Target, the protein UXT from Neoptera: MEIGVSEKVIRYETYVNEVLREDLKKVHKRYEAVNSELAEYIQLKNFIQSIEDMELVENGFKTKMDLGCSFYVQANITDTSKILVSVGLGHYIELTLKEALKFVEQRINQLTLQVEKLHNDSAKTKATIKMVLGGLQQLQITNKGEKM

Starting minibinder, 74 residues: SEEAEYRRLGEVVGEALRELFARQGMEVDELYMRLRRNPDGSWTAVYEFIARRPSYILTLVVEVNLTDVMRQLN

Folding the sequences together gives this model.
């Protein structure tokens, strides 16, 4: 009678606290990591696009660099410059400035899809927690009503 | 000497480049400057450096005509 209901309540509370909240914590940690990586690739895309908006010259890209206090100097970023992009497990691929934009755009798309999936996973876990806790509350109310 | 003046200017510009990339959150490493005298008598600083982020590394070679910078300061 009350022993059976109390045992069910403990089991579900343990499940919420030890399983579902841990799952939510893992999803959130992964979400933050993927967002951090996404922000880095967006920054890199913006840098590459700012170079591509520069005047192209024979051996590179000519730009004005603001060195502070409205003091601008003319600089040539040479075409021997490279971008090394992480592909995981400590490996990098080497890209020219011209090659990098397409790669970076593809990576941003991949990471954006991961962010969307992780957002949905978080929402599902939160909804499950809410439903289980709501069911526990109702179970305790119904059990007290039966004793009356 | 003329070379010494341009070397000092090149060092100042080099530090400003480091600060420019630091403003973008990039760690600049292994910044080397060499001074080159061009055929027309002007001076160019060549900067070779690495700018680092966790997900990517930039290996940059940047040239600045220091004679043009000196004229701008006058």
């Amino acid at each position: 009678m009350e022993i059976g209901v109390s045992e069910k309540v403990i089991r579900y509370e343990t499940y919420v606290n030890e399983v579902l909240r841990e799952d939510l914590k893992k999803v959130h940690k992964r979400y933050e990591a993927v967002n951090s990586e996404l922000a880095e690739y967006i920054q890199l895309k913006n840098f590459i696009q700012s170079i591509e908006d520069m005047e192209l010259v024979e051996n590179g890209f000519k730009t004005k660099m603001d060195l502070g206090c409205s003091f601008y100097v003319q600089a040539n970023i040479t075409d021997t410059s490279k971008i090394l992009v992480s592909v995981g497990l400590g490996h990098y691929i080497e890209l020219t400035l011209k090659e990098a934009l397409k790669f970076v755009e593809q990576r941003i798309n991949q990471l954006t899809l991961q962010v969307e999936k992780l957002h949905n996973d978080s929402a599902k876990t939160k909804a499950t927690i809410k439903m289980v806790l709501g069911g526990l509350q109702q179970l305790q109310i119904t059990n007290k009503g039966e004793k009356m | 000497s003329e070379e010494a003046e341009y070397r000092r200017l090149g060092e100042v510009v080099g530090e400003a480049l480091r600060e420019l990339f630091a403003r973008q959150g990039m760690e600049v490493d292994e910044l080397y400057m060499r001074l080159r005298r061009n055929p027309d008598g002007s001076w160019t600083a060549v900067y070779e450096f690495i700018a680092r982020r966790p997900s990517y590394i930039l290996t940059l070679v940047v040239e600045v005509n220091l004679t043009d910078v000196m004229r701008q300061l006058n």

The site combines helix and strand. The binder's third strand pairs through its backbone with target N76, T78, K82 and L84. Its first helix lies against target F47, M65 and L67, and its second against target F71 and V73. Every structure here is computed, and each verdict on binding comes from scoring a modelled interface, not from measurement.

Each swap is made in the binder, and each mutant is compared with the baseline, the best design so far.

What happens with I57→D and N65→T together?

Prediction: Affinity is much lower, and the baseline stays. In the third strand, I57 hydrogen-bonds to the backbone of target L84 and rests against target Y92, while N65 only grazes target Q74. The mutant cannot be placed reliably on the target. A charge replacing a hydrophobic strand residue is a plausible cause, but neither swap is tested alone.

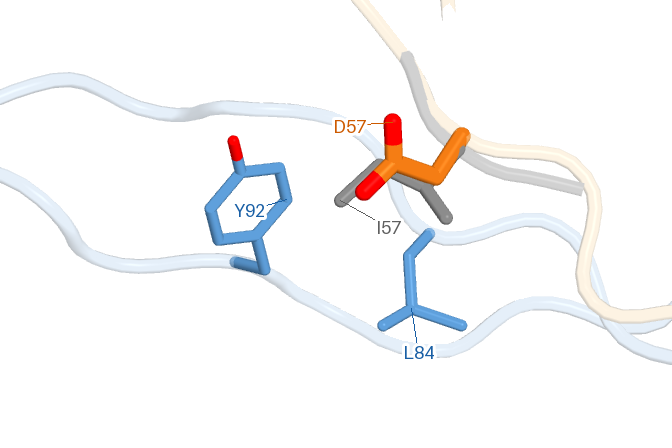
I57→D beside target L84 and Y92, with the old side chain gray, the new one orange and target residues blue. In every panel, a dashed line is a polar contact in that particular model; only those that persist from model to model count as bonds in the text.

How do Y56→F and V61→Y fare in the same strand?

Prediction: Affinity is higher, and both swaps enter the baseline. F56 lacks the tyrosine hydroxyl but still contacts target E40 and L44. Y61 keeps valine's backbone hydrogen bonds to target T78 and S81, while its larger ring lies against target T80 instead of T78. Elsewhere, binder M26 meets target L44, binder Q24 meets target F47, and binder R53 loses its salt bridge to target E40. This mutant alone cannot divide the credit.

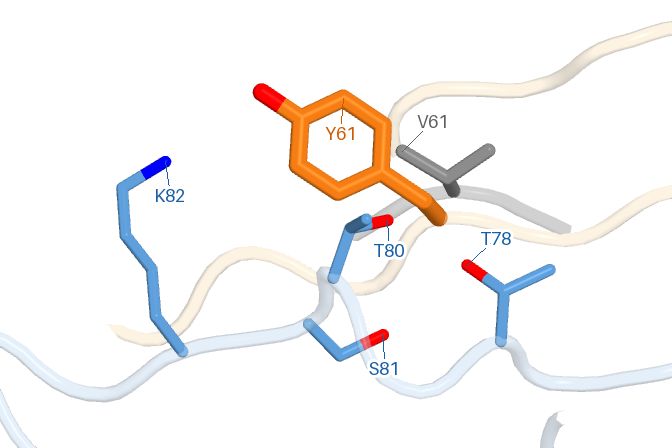
V61→Y with target T78, T80, S81 and K82.

What does Q24→L do in the first helix?

Prediction: This mutant has higher affinity and becomes the baseline. Glutamine touches target F47, whereas leucine also reaches target S50 and M54. A nonpolar side chain probably suits this largely greasy surface better than an amide does. Along the same helix, binder L17 shifts from target M65 to target F61, binder L20 also meets that ring, and binder V12 picks up target M65.

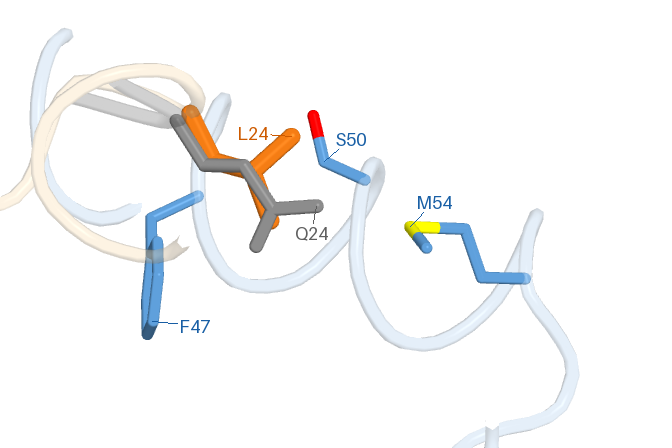
Q24→L with target F47, S50 and M54.

Does T59→I make a difference in the third strand?

Prediction: Affinity is about the same, so T59 stays. Both residues lie against target K82 and hydrogen-bond to it backbone to backbone. Both are also branched at the beta carbon, a shape that suits strands, which may make them interchangeable here.

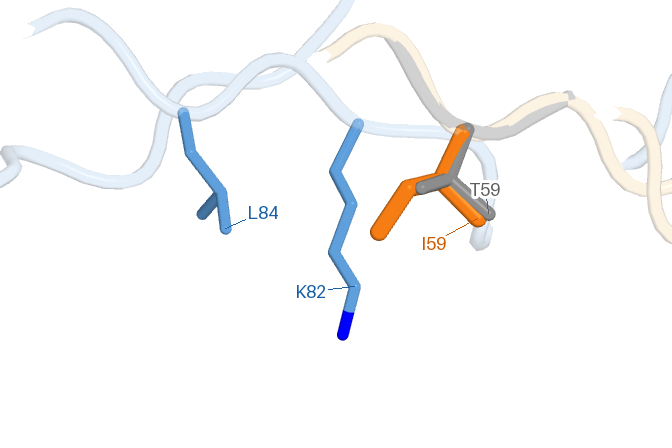
T59→I with target K82 and L84.

What about Y32→H in the first strand?

Prediction: There is no real change in affinity, and the baseline keeps Y32. Neither ring makes lasting contact with the target.

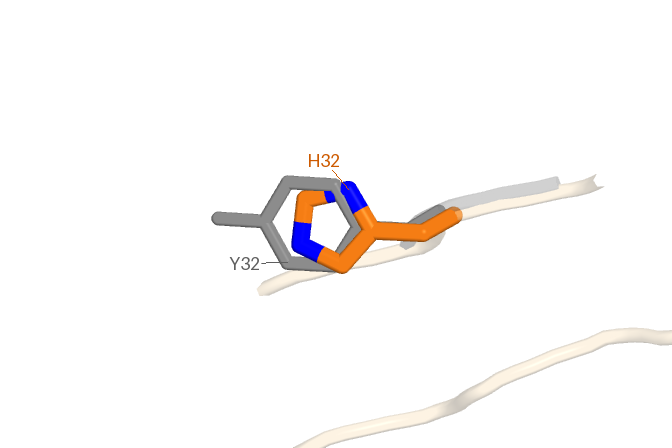
Y32→H, with no target residue near enough to draw.

What follows from pairing L20→K with Y61→H?

Prediction: Much lower affinity follows, and neither swap is kept. L20 in the first helix leans on target F61, but lysine holds no contact, and binder L17 also leaves that ring. In the third strand, H61 preserves the backbone bonds and adds a hydrogen bond to target T78, but gives up target T80. Losing hydrophobic cover on target F61 may be the larger cost, though either swap could contribute.

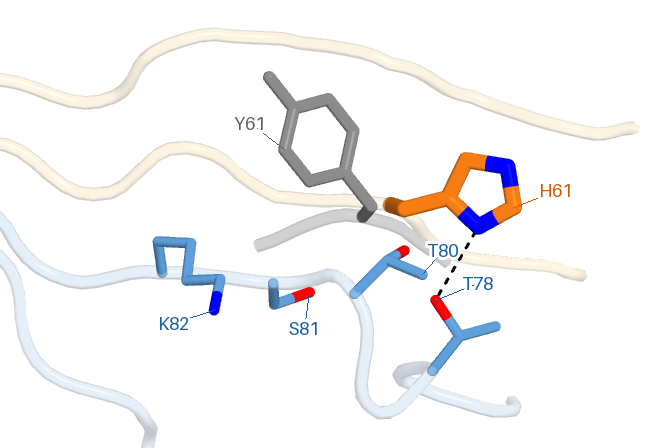
Y61→H with target T78, T80, S81 and K82.

How does the binder respond to L24→D with T59→I?

Prediction: Affinity is lower, leaving the baseline as it is. D24 still touches target F47 but loses target S50 and M54, and binder L17 and L20 come away from target F61. I59 keeps its contacts with target K82. Since T59→I is neutral alone, the aspartate is the likely cause. Leucine outperforms both glutamine and aspartate here, consistent with a patch that prefers nonpolar side chains.

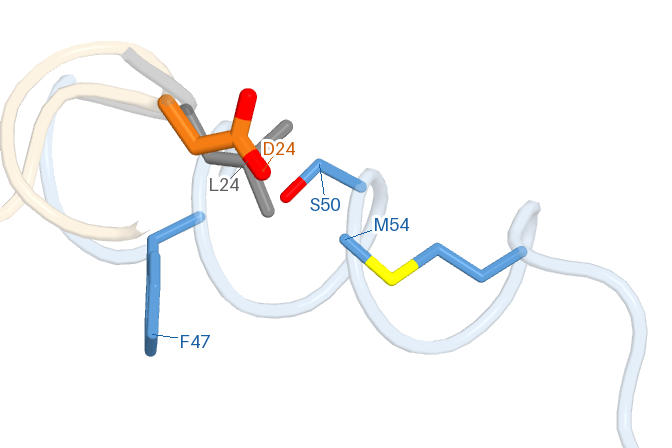
L24→D with target F47, S50 and M54.

What is the effect of M70→R in the second helix?

Prediction: Affinity holds roughly level, and M70 remains. Neither methionine nor arginine settles against the target, so the new charge has no evident partner there.

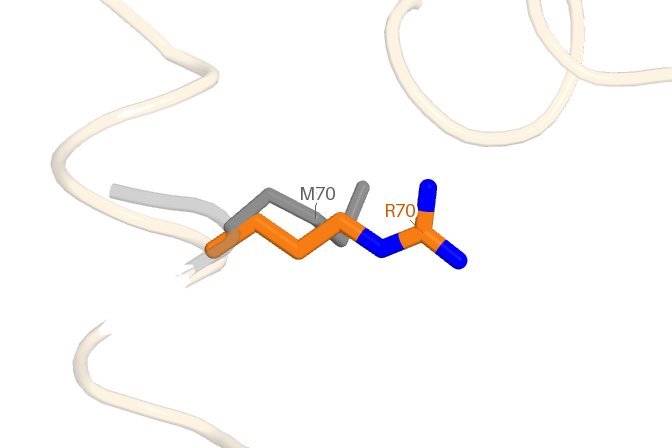
M70→R, with no target residue within drawing range.

And S42→G in the second strand?

Prediction: The mutant matches the baseline in affinity and is not adopted. Glycine makes a backbone more flexible, but this position is off the interface with either residue.

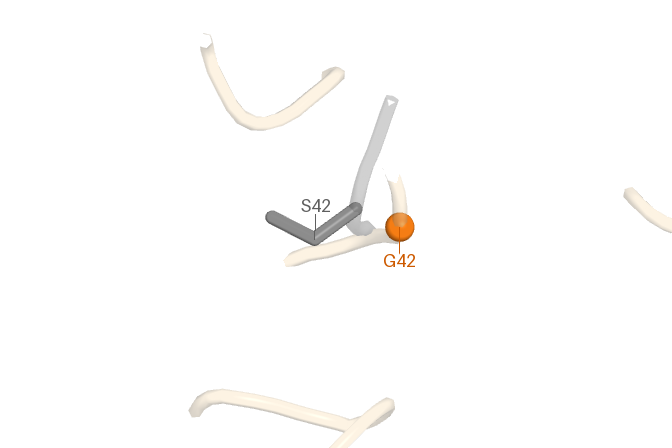
S42→G, with no target residue close by to show.

What does reversing a charge with E63→R do?

Prediction: It leaves affinity essentially unchanged, and E63 stays. In the third strand, both side chains rest against target T78, and the backbone bond to target N76 persists. Neither contact requires a particular charge, which probably explains the tolerance.

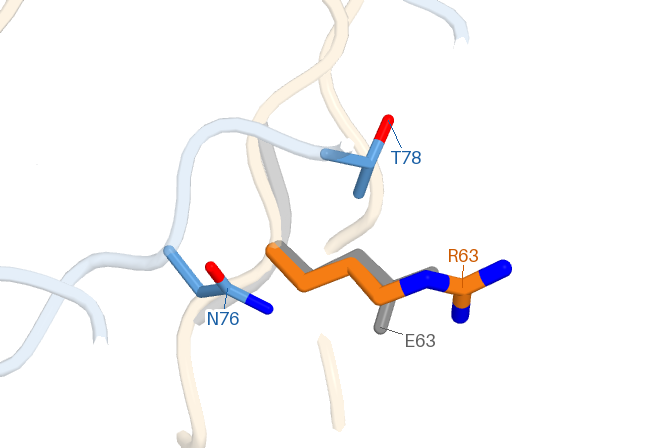
E63→R with target N76 and T78.

Where do P54→E and L60→D lead?

Prediction: They lead to much lower affinity and are dropped. P54, in the loop before the third strand, sits against target E40, whereas glutamate only brushes target E40 and S86. L60, in the strand itself, contacts target F47 and L97, and aspartate trades these for a hydrogen bond to target S81. Both lost hydrophobic contact and repulsion from target E40 could contribute.

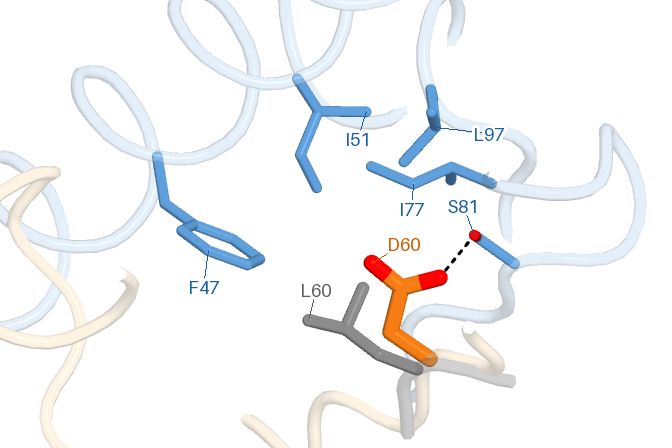
L60→D with target F47, I51, I77, S81 and L97.

Do G10→A and E27→H alter the picture?

Prediction: Affinity hardly moves, so the baseline stands. Position 10 is in the first helix and position 27 in the loop after it, and neither engages the target before or after the swaps.

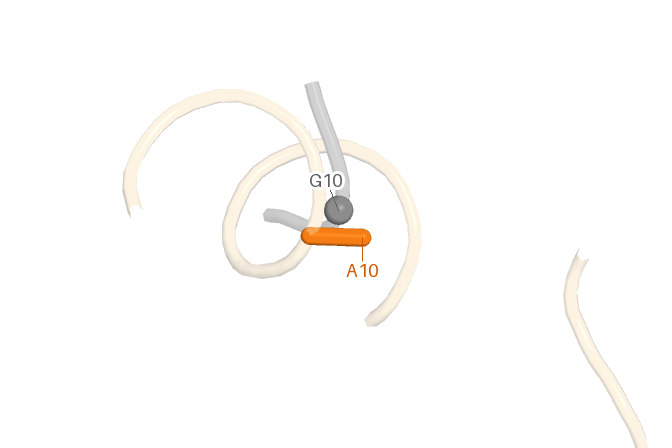
G10→A, with no target residue near enough to appear.

How does L60→K fare on its own?

Prediction: Affinity is much lower, and L60 is retained. Lysine forms a salt bridge with target E55 and touches target I77 and S81, but abandons target F47 and L97. This single swap shows that position 60 matters in itself. Both charges tried here find a polar partner, yet neither appears to make up for leucine's fit against hydrophobic residues.

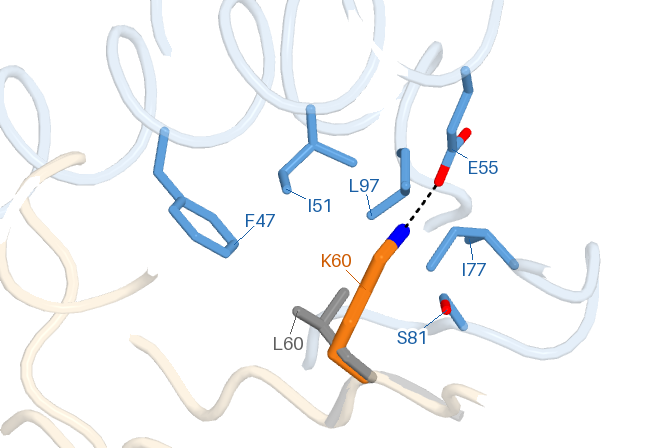
L60→K with target F47, I51, E55, I77, S81 and L97.

What if F56→Y restores the original residue?

Prediction: Affinity is comparable, and F56 remains in the baseline. Tyrosine keeps target E40 and L44 and adds target I83 and V85, while binder S55 loses some contact with target E40. Either aromatic ring serves, which suggests that V61→Y supplied most of the earlier gain from Y56→F and V61→Y.

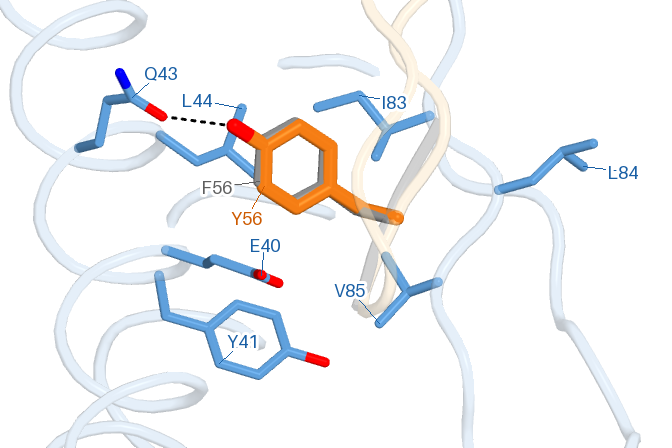
F56→Y with target E40, Y41, Q43, L44, I83, L84 and V85.

Does L73→I matter in the second helix?

Prediction: No appreciable shift in affinity results, so L73 stays. Both isomers lie against target F71, which seems to accept either hydrophobic shape.

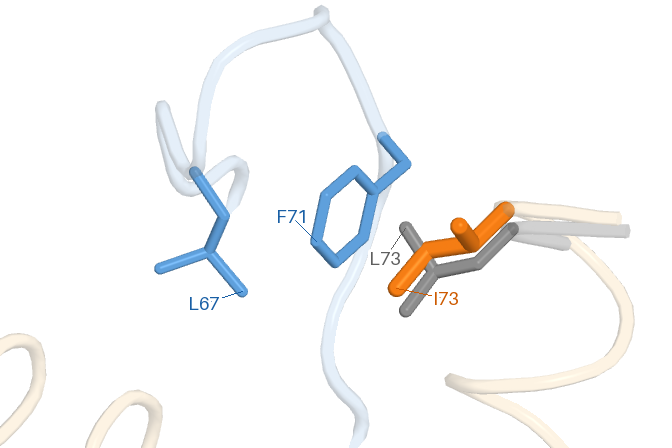
L73→I with target L67 and F71.

What comes of Y47→F with Q72→L?

Prediction: The pair gives about the same affinity and is not carried forward. Binder position 47, in the second strand, stays clear of the target with either ring. In the second helix, Q72 touches target F71 and Y72 and hydrogen-bonds to the latter's backbone. Leucine keeps only target F71, so that hydrogen bond appears dispensable.

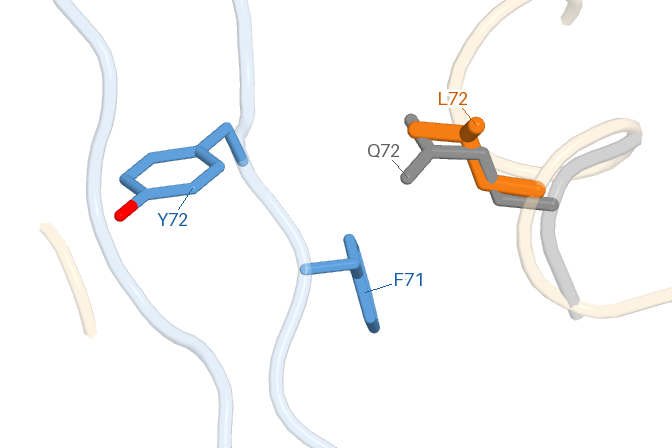
Q72→L with target F71 and Y72.

How do R53→E and L58→E play out?

Prediction: The mutant has much lower affinity and is set aside. R53, in the second strand, only skims target E40 and Q43, and glutamate there has no lasting contact. L58 lies against target F47 and I83, but E58 instead takes over binder I57's backbone bond to target L84 and its contact with target Y92. Binder I57 moves to target L44 and F47. The third strand has apparently slipped by one residue, perhaps to keep the charge off the hydrophobic surface, though R53→E may share responsibility.

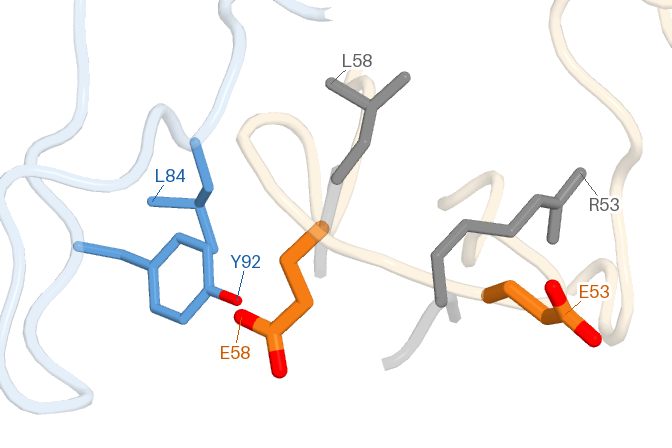
L58→E and R53→E, with the old binder overlaid on the new pose and target L84 and Y92 drawn.

What does R23→L do in the first helix?

Prediction: Affinity stays where it is, and R23 is kept. Although this position is next to binder L24, neither arginine nor leucine holds a contact with the target. Added hydrophobicity seems to help only where it meets a matching surface.

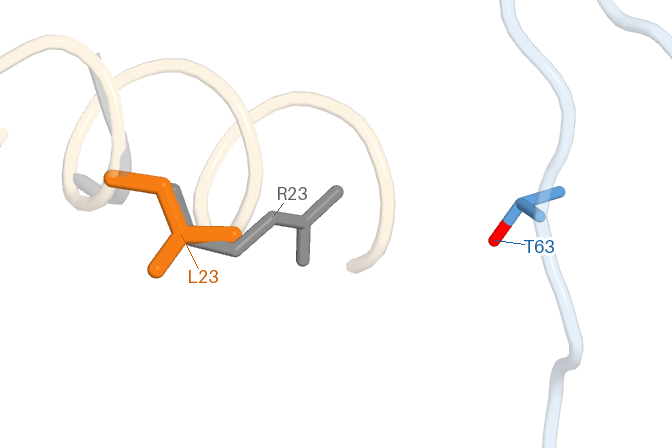
R23→L with target T63.

The best design overall carries Q24→L, Y56→F and V61→Y. Its modelled interface is confident, and its predicted affinity is much higher than that of the starting binder.

Final sequence: SEEAEYRRLGEVVGEALRELFARLGMEVDELYMRLRRNPDGSWTAVYEFIARRPSFILTLYVEVNLTDVMRQLN

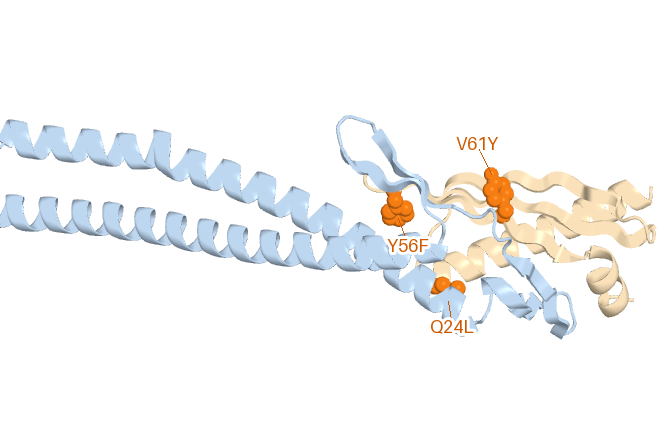
The whole final complex, with the target pale blue, the binder pale orange and the side chains that differ from the start as orange spheres.

For this target, the predictions favor a binder strand paired in register with target N76, T78, K82 and L84, with hydrophobic side chains around it. The clearest cases are leucine at binder position 60, against target F47 and L97, and leucine at 24, against target F47, S50 and M54. Paired swaps also point, less firmly, to binder I57 against target Y92, binder L58 against target F47 and I83, and binder L20 against target F61.

The models also favor an aromatic ring at binder position 56 and probably tyrosine at 61, reaching target T80. Binder positions 59 and 63, whose backbones pair with the target, tolerate the side chains tried, and position 73 takes leucine or isoleucine against target F71. Swaps away from the interface bring no predicted gain. The main thing to avoid is charge at binder positions 20, 24, 57, 58 and 60: every mutant carrying one has lower predicted affinity, even when it gains a hydrogen bond or salt bridge.